A binder for this site faced a mixed chemical problem: the surface, formed mostly by helices, set aliphatic and aromatic side chains directly beside acidic and basic ones. Covering the nonpolar groups meant also accommodating charges that are costly to remove from water. The target was a bacterial RelE/ParE family toxin from a type II toxin-antitoxin system, and the binder was an 85-residue miniprotein. All structures and reported effects came from computational prediction, not measurement.

Target sequence: MNLRILVSAIEDLDLGRLFYERQGEGLGAYFLNSLFSEIDSLILYAGIHRKVFGYHRLIARRFPYGVYYRVEDDEVVVVWRVLDLRRSPARIRREVEG

Starting binder sequence: MSKRRRRKRKLTKKEKELFDILFKIAKKIKNPKKRKEKLKKIKDLREKGFSKAELRKLIKEILAEFGSEAKKYVDKLFALFDEIN

A model of the two together, with the target as the first chain:
Amino acid sequence: MNLRILVSAIEDLDLGRLFYERQGEGLGAYFLNSLFSEIDSLILYAGIHRKVFGYHRLIARRFPYGVYYRVEDDEVVVVWRVLDLRRSPARIRREVEG
Amino acid sequence: MSKRRRRKRKLTKKEKELFDILFKIAKKIKNPKKRKEKLKKIKDLREKGFSKAELRKLIKEILAEFGSEAKKYVDKLFALFDEIN
Repeated sequence: MNLRILVSAIEDLDLGRLFYERQGEGLGAYFLNSLFSEIDSLILYAGIHRKVFGYHRLIARRFPYGVYYRVEDDEVVVVWRVLDLRRSPARIRREVEG
Repeated sequence: MSKRRRRKRKLTKKEKELFDILFKIAKKIKNPKKRKEKLKKIKDLREKGFSKAELRKLIKEILAEFGSEAKKYVDKLFALFDEIN
């Protein structure tokens, strides 16, 4: 199982990094390490997470974030968005769908 | 106005370090077409000048080529980027 992360998801991760770094030195790095660890788990667990808005959603354990992904051709996990779940469901839907 | 030199875009020490690291990372992109494209973009921004937004976009594009391996580079690249004016 191969893993791709779209530029949109990299942008989401960077915004999260900036948000947490403002709250305390080193929290941005902790956020990124935690989120990339969750994303890495998709190499083994892709496809088991519930779908919302047409995407599988992995709910991160350490931060209130959802990793929205699809499995393409049964070979590639594509991470589309990494979004703050504290946002309204309507806003999340619009950002995931596009 | 003055035509003595093209010095409008002299790189700071931190900018030079960021471009050096970015170039090293981009050389590791496996897709030859993507690698060539990103290396050219790095050289263009370095030589012709850049906005902070353009550089941030290029960093994200390069990181996207690495999937989960991007975690190796993210902290250093964005830490240096955050120190750029």

The binder met the target through its third and fourth helices. Each round tested one substitution against the baseline, the best design up to that point, beginning with the starting binder.

In round 1, Asp75Ala was predicted to be a neutral change for binding. Binder Asp75, in helix 4, had only grazed target Ala29 and Leu32, and alanine grazed Leu32 alone. Removing the charge without adding contact apparently achieved little, and the baseline stood.

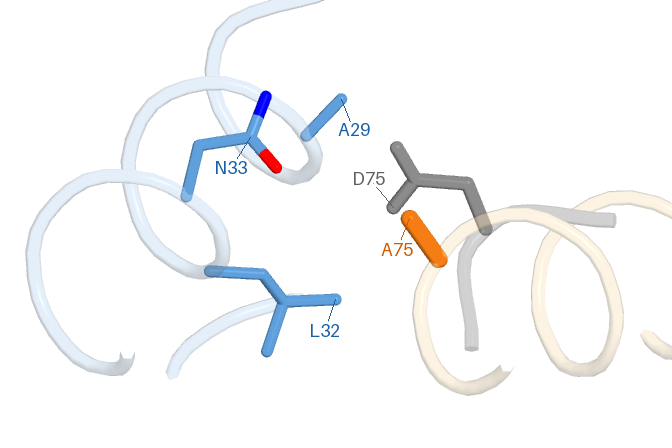
Asp75Ala near target Ala29, Leu32 and Asn33, with the old side chain in gray, the new one in orange and target residues in blue. These views use one predicted model apiece and draw its polar contacts as dashes; some don't hold up in repeat predictions, and the text doesn't count them.

Round 2 introduced Lys60Glu, which left the modelled hold on the target neither tighter nor looser. Both side chains lay against target Ile10 and Glu11 from helix 3, although glutamate brought like charge close to target Glu11 and Asp14. The retained packing may have mattered more than the charge. Lysine was kept.

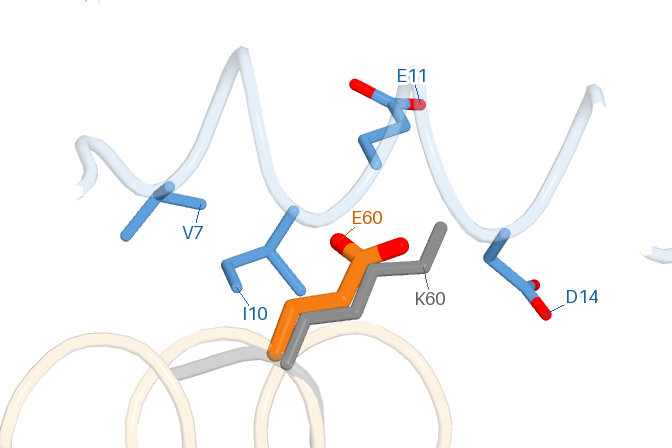
Lys60Glu beside target Val7, Ile10, Glu11 and Asp14.

Predicted affinity following Phe78Lys, in round 3, turned out far lower. The binder's phenylalanine, in helix 4, had rested on target Asp14 and Arg17, whereas the variant had no reliable placement. A flexible cation was probably a poor replacement for a flat ring beside arginine.

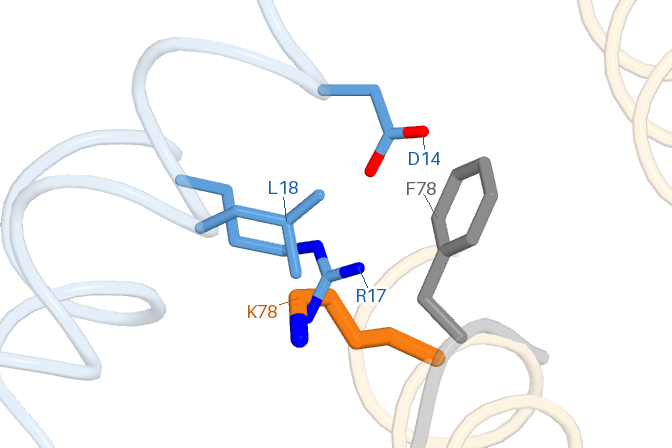
Phe78Lys laid onto the baseline pose, with target Asp14, Arg17 and Leu18.

In round 4, Asp82Leu sharply decreased the binder's computed affinity. Binder Asp82, near the end of helix 4, had formed a salt bridge with target Arg17, which leucine could not supply. No dependable complex emerged, suggesting that this charge pair helped to position the helix.

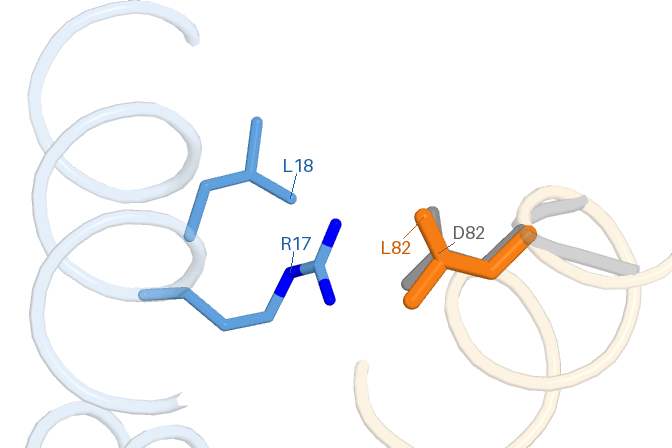
Asp82Leu laid onto the baseline pose, with target Arg17 and Leu18.

The expected effect of Ala64Ile, in round 5, was strongly detrimental. The binder's alanine, in helix 3, had sat against target Val7; with isoleucine, the binding arrangement became uncertain. A branched side chain may have been too bulky for so close an approach.

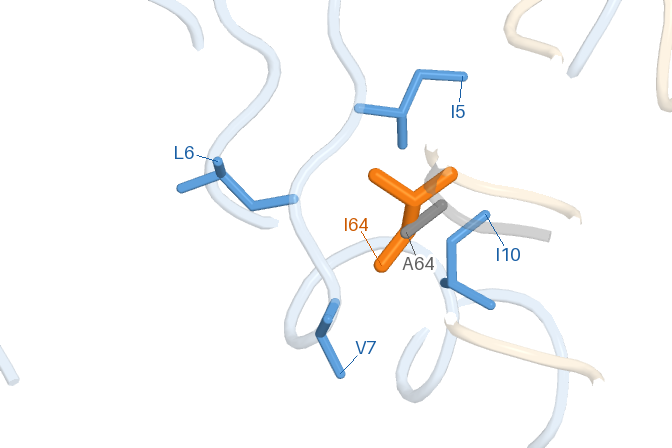
Ala64Ile near target Ile5, Leu6, Val7 and Ile10.

Introduced in round 6, Thr12Ser made no appreciable difference to predicted binding. Neither residue at this binder loop position touched the target consistently, and threonine was retained.

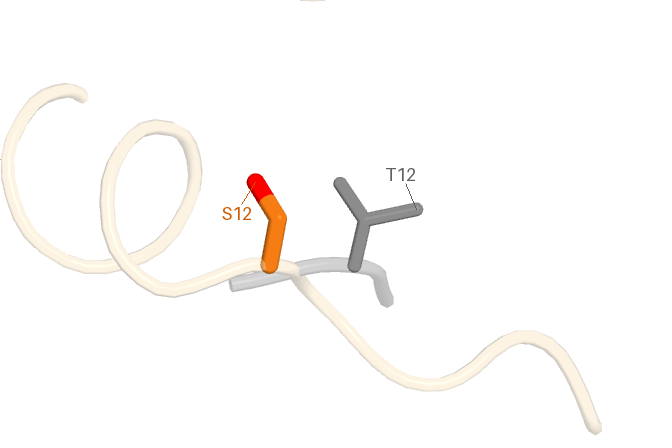
Thr12Ser, with no target residue close enough to be drawn.

Round 7 brought Arg56Leu and a looser modelled hold. Binder Arg56, in helix 3, had paired with target Asp14 while lying near the like charge of target Arg17. The leucine variant could not be placed with confidence, so losing the salt bridge presumably outweighed any relief from repulsion.

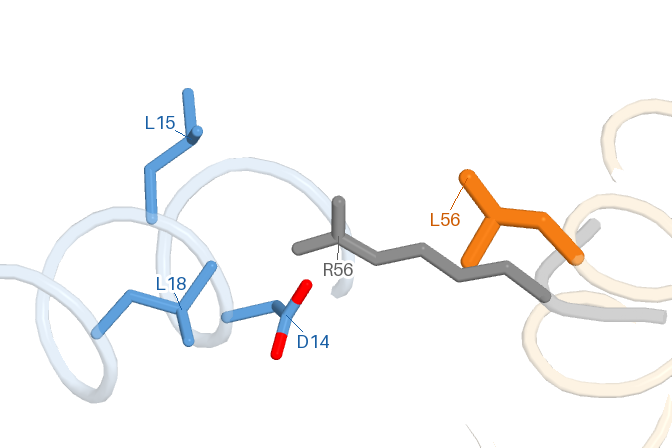
Arg56Leu near target Asp14, Leu15 and Leu18.

After Phe78Ile in round 8, computed affinity was much lower. The ring's contacts with target Asp14 and Arg17 gave way to a poorly defined complex. Isoleucine preserved nonpolar character, which suggested that the ring's shape and reach also mattered.

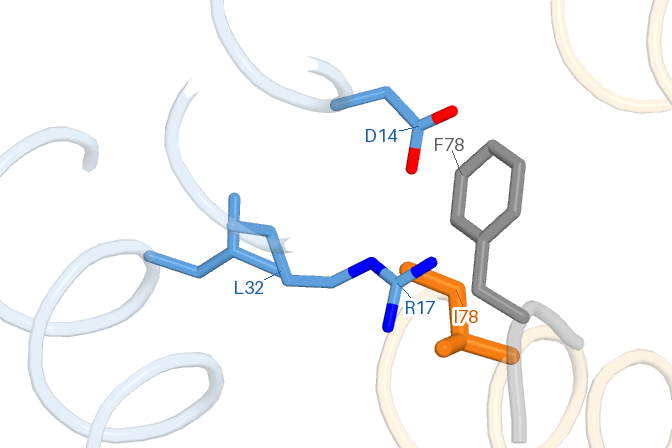
Phe78Ile near target Asp14, Arg17 and Leu32.

In round 9, Val74Ala increased the binder's predicted affinity. Valine, in helix 4, had contacted target Leu32 and Phe36, whereas alanine touched only Phe36. Lost contact did not itself explain a gain, but the smaller residue may have let the helix settle more comfortably, and alanine generally favors helices more than valine does. This variant became the baseline.

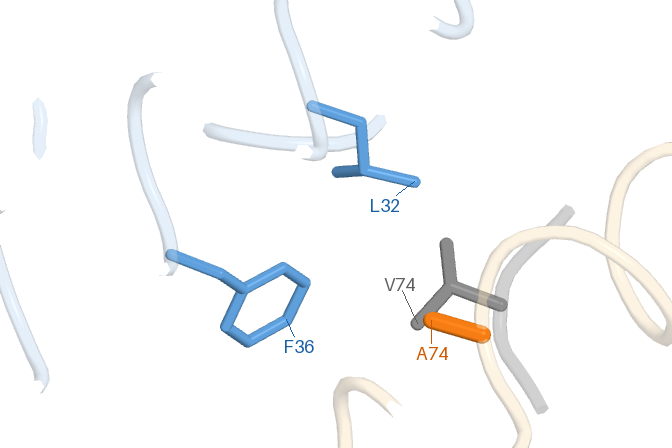
Val74Ala beside target Leu32 and Phe36.

The expected effect of Lys60Tyr, in round 10, was beneficial. In the new baseline, binder Lys60 lay along target Ile10, Glu11 and Asp14 and formed a salt bridge with Asp14. Tyrosine covered the same residues and hydrogen-bonded to Asp14 instead. Elsewhere, binder Phe78 gained contact with target Leu32, while binder Arg56 lost its bridge to Asp14. A broad ring with a polar tip plausibly suited this partly nonpolar, partly acidic patch. Tyr60 was carried forward.

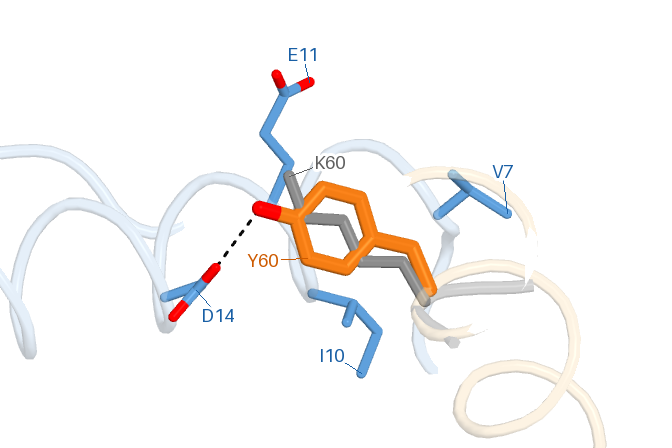
Lys60Tyr beside target Val7, Ile10, Glu11 and Asp14.

In round 11, Ser51Thr was predicted to improve binding. This binder loop position made no persistent target contact before or afterward, so the interface offered no explanation. Thr51 entered the baseline.

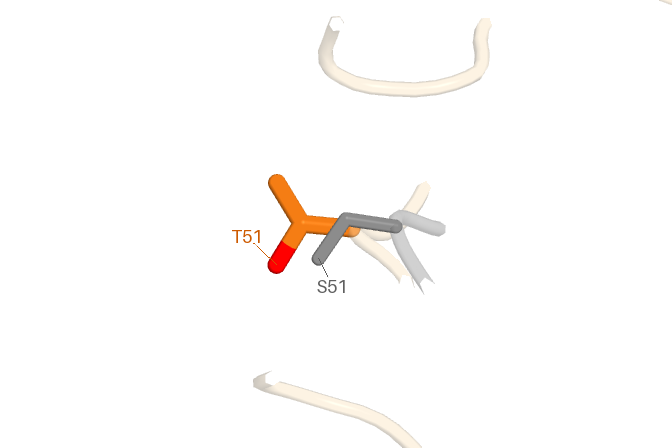
Ser51Thr, with no target residue near enough to be shown.

With Phe78Gln in round 12, the modelled hold became far looser. The binder's ring had spanned target Asp14, Arg17 and Leu32. The variant adopted a different pose, in which glutamine lay against target Arg4 and hydrogen-bonded to the backbone of target Ile5. The amide apparently could not maintain the original arrangement, and phenylalanine stayed.

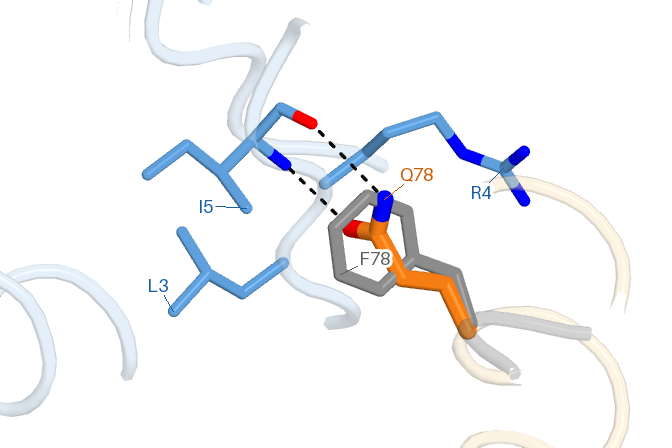
Phe78Gln with the old binder laid onto the new pose, showing target Leu3, Arg4 and Ile5.

Predicted affinity following Asp75Leu, in round 13, turned out far higher. Where the binder's aspartate had scarcely reached target Ala29 and Leu32, leucine packed against both, and binder Phe78 gained contact with target Ile10. Since alanine had been neutral here, albeit in an earlier baseline, the gain probably came from covering the nonpolar patch more than from removing the charge. Leu75 was adopted.

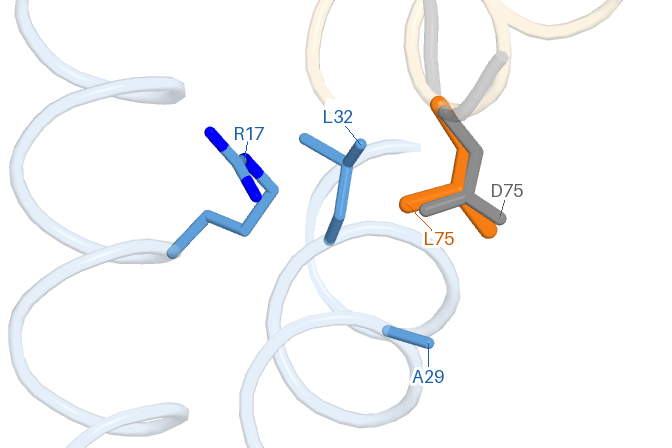
Asp75Leu near target Arg17, Ala29 and Leu32.

In round 14, Ala64Leu greatly decreased computed affinity. Leucine added target Leu6 to alanine's existing contact with Val7, but binder Ala70 lost target Phe36 and binder Phe78 lost target Ile10. Extra bulk on helix 3 seemed to disturb the seating of helix 4, and alanine was kept.

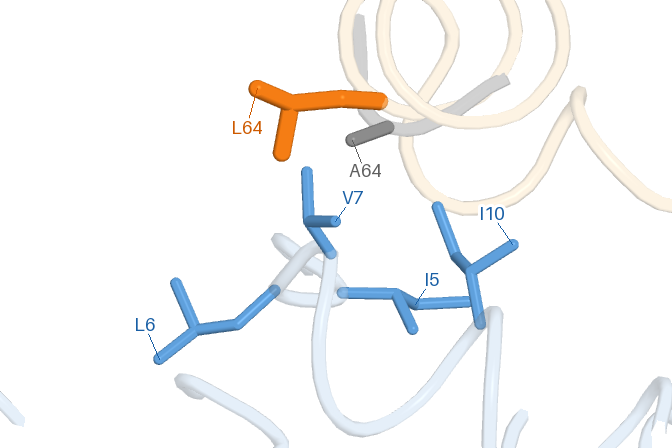
Ala64Leu near target Ile5, Leu6, Val7 and Ile10.

The expected effect of Phe78Tyr, in round 15, was detrimental. Tyrosine preserved the ring's contacts with target Ile10, Asp14, Arg17 and Leu32 and added a hydrogen bond to the Ile10 backbone. That bond may not have repaid the cost of burying a hydroxyl group, although the contacts alone did not account for the decline. The baseline was unchanged.

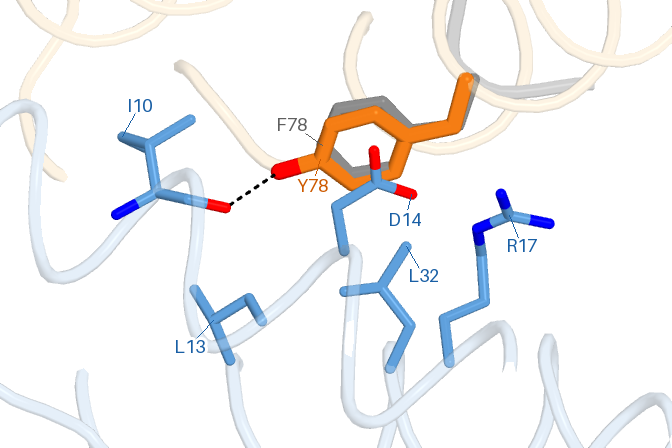
Phe78Tyr among target Ile10, Leu13, Asp14, Arg17 and Leu32.

Introduced in round 16, Ala74Lys was a major setback for predicted binding. The binder's alanine had fitted against target Phe36, while the lysine variant yielded no trustworthy pose. A long, charged side chain was probably ill suited to a nonpolar spot where even valine had fared worse than alanine.

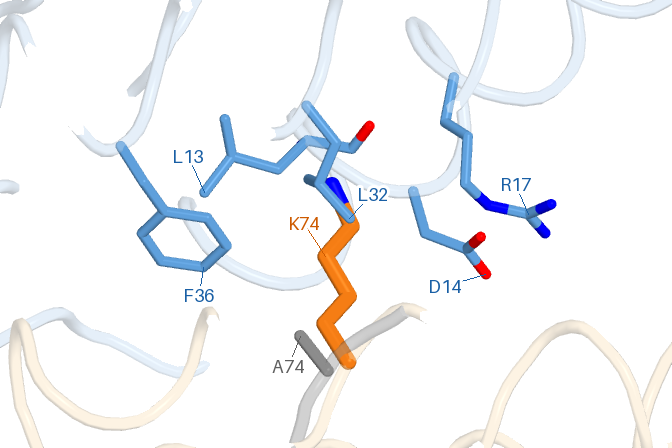
Ala74Lys laid onto the baseline pose, with target Leu13, Asp14, Arg17, Leu32 and Phe36.

Round 17 tested Ser68Val, and the modelled hold was essentially unaltered. Binder Ser68, in helix 4, had hydrogen-bonded to target Asp40 in the starting design but now only brushed target Leu3, Asp40 and Ile43. Valine rested on Asp40, while binder Phe78 lost target Ile10. These changes may have offset each other, and serine remained.

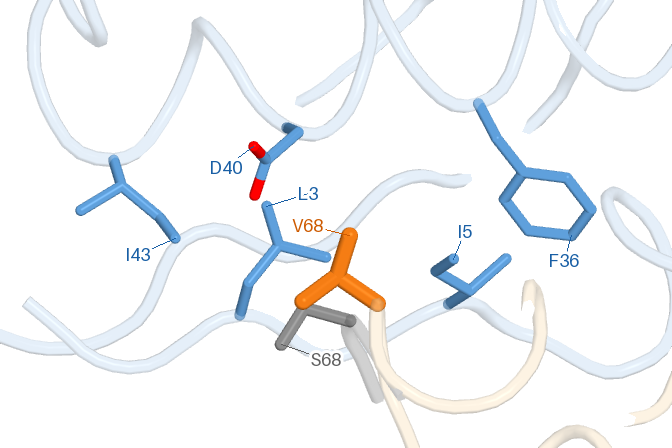
Ser68Val near target Leu3, Ile5, Phe36, Asp40 and Ile43.

After Phe78Ala in round 18, computed affinity was far lower. Phenylalanine had reached target Ile10, Asp14, Arg17 and Leu32, whereas alanine touched only Arg17. Truncation presumably left the space between the target's helices unfilled, and the substitution was discarded.

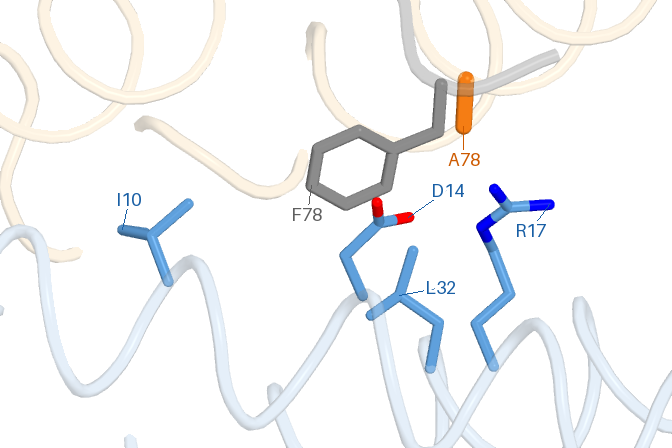
Phe78Ala among target Ile10, Asp14, Arg17 and Leu32.

In round 19, Ala64Ile, now made in the updated baseline, decreased predicted affinity, though less severely than in round 5. Isoleucine kept alanine's contact with target Val7, and binder Tyr60 also reached Val7, but binder Leu63 lost target Ile10. Added bulk again appeared to displace neighboring contacts, and alanine was retained.

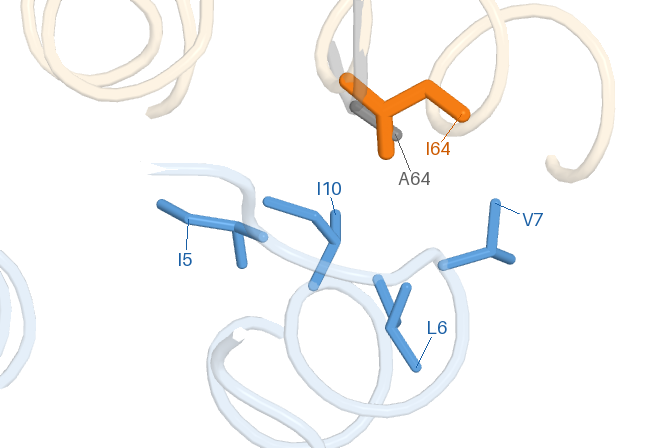
Ala64Ile beside target Ile5, Leu6, Val7 and Ile10.

The best design overall was the round 13 variant, which carried Ser51Thr+Lys60Tyr+Val74Ala+Asp75Leu. It was predicted to bind far better than the starting binder, with a confidently modelled interface.

Final binder sequence: MSKRRRRKRKLTKKEKELFDILFKIAKKIKNPKKRKEKLKKIKDLREKGFTKAELRKLIYEILAEFGSEAKKYALKLFALFDEIN

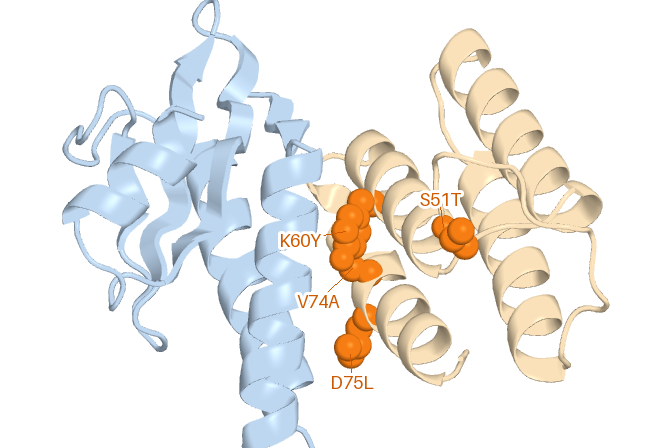
The whole final complex, with the target in pale blue, the binder in pale orange and side chains that differ from the start as orange spheres.

Taken together, the predictions favored phenylalanine at binder position 78, spanning target Ile10, Asp14, Arg17 and Leu32, with an aspartate at 82 pairing with Arg17. They favored leucine at binder position 75 over the target's Ala29 and Leu32, and tyrosine at 60, lying along target Ile10 and Glu11 and hydrogen-bonding to Asp14. Small side chains suited the close approaches, with alanine preferred at binder position 64 against target Val7 and at 74 against target Phe36. Binder Leu63 on target Ile10, Ala70 on Phe36 and the Lys71 salt bridge to Asp40 completed the interface but were never varied, and the benefit of Thr51 remained unexplained.

The predictions argued against bulk at binder positions 64 and 74, against every replacement tried for Phe78, including tyrosine, and against exchanging Asp82 for leucine. Leucine at binder position 56 was also disfavored, though it was tested only while Arg56 still paired with target Asp14. Added nonpolar surface was favored where there was room for it and the surrounding contacts stayed in place.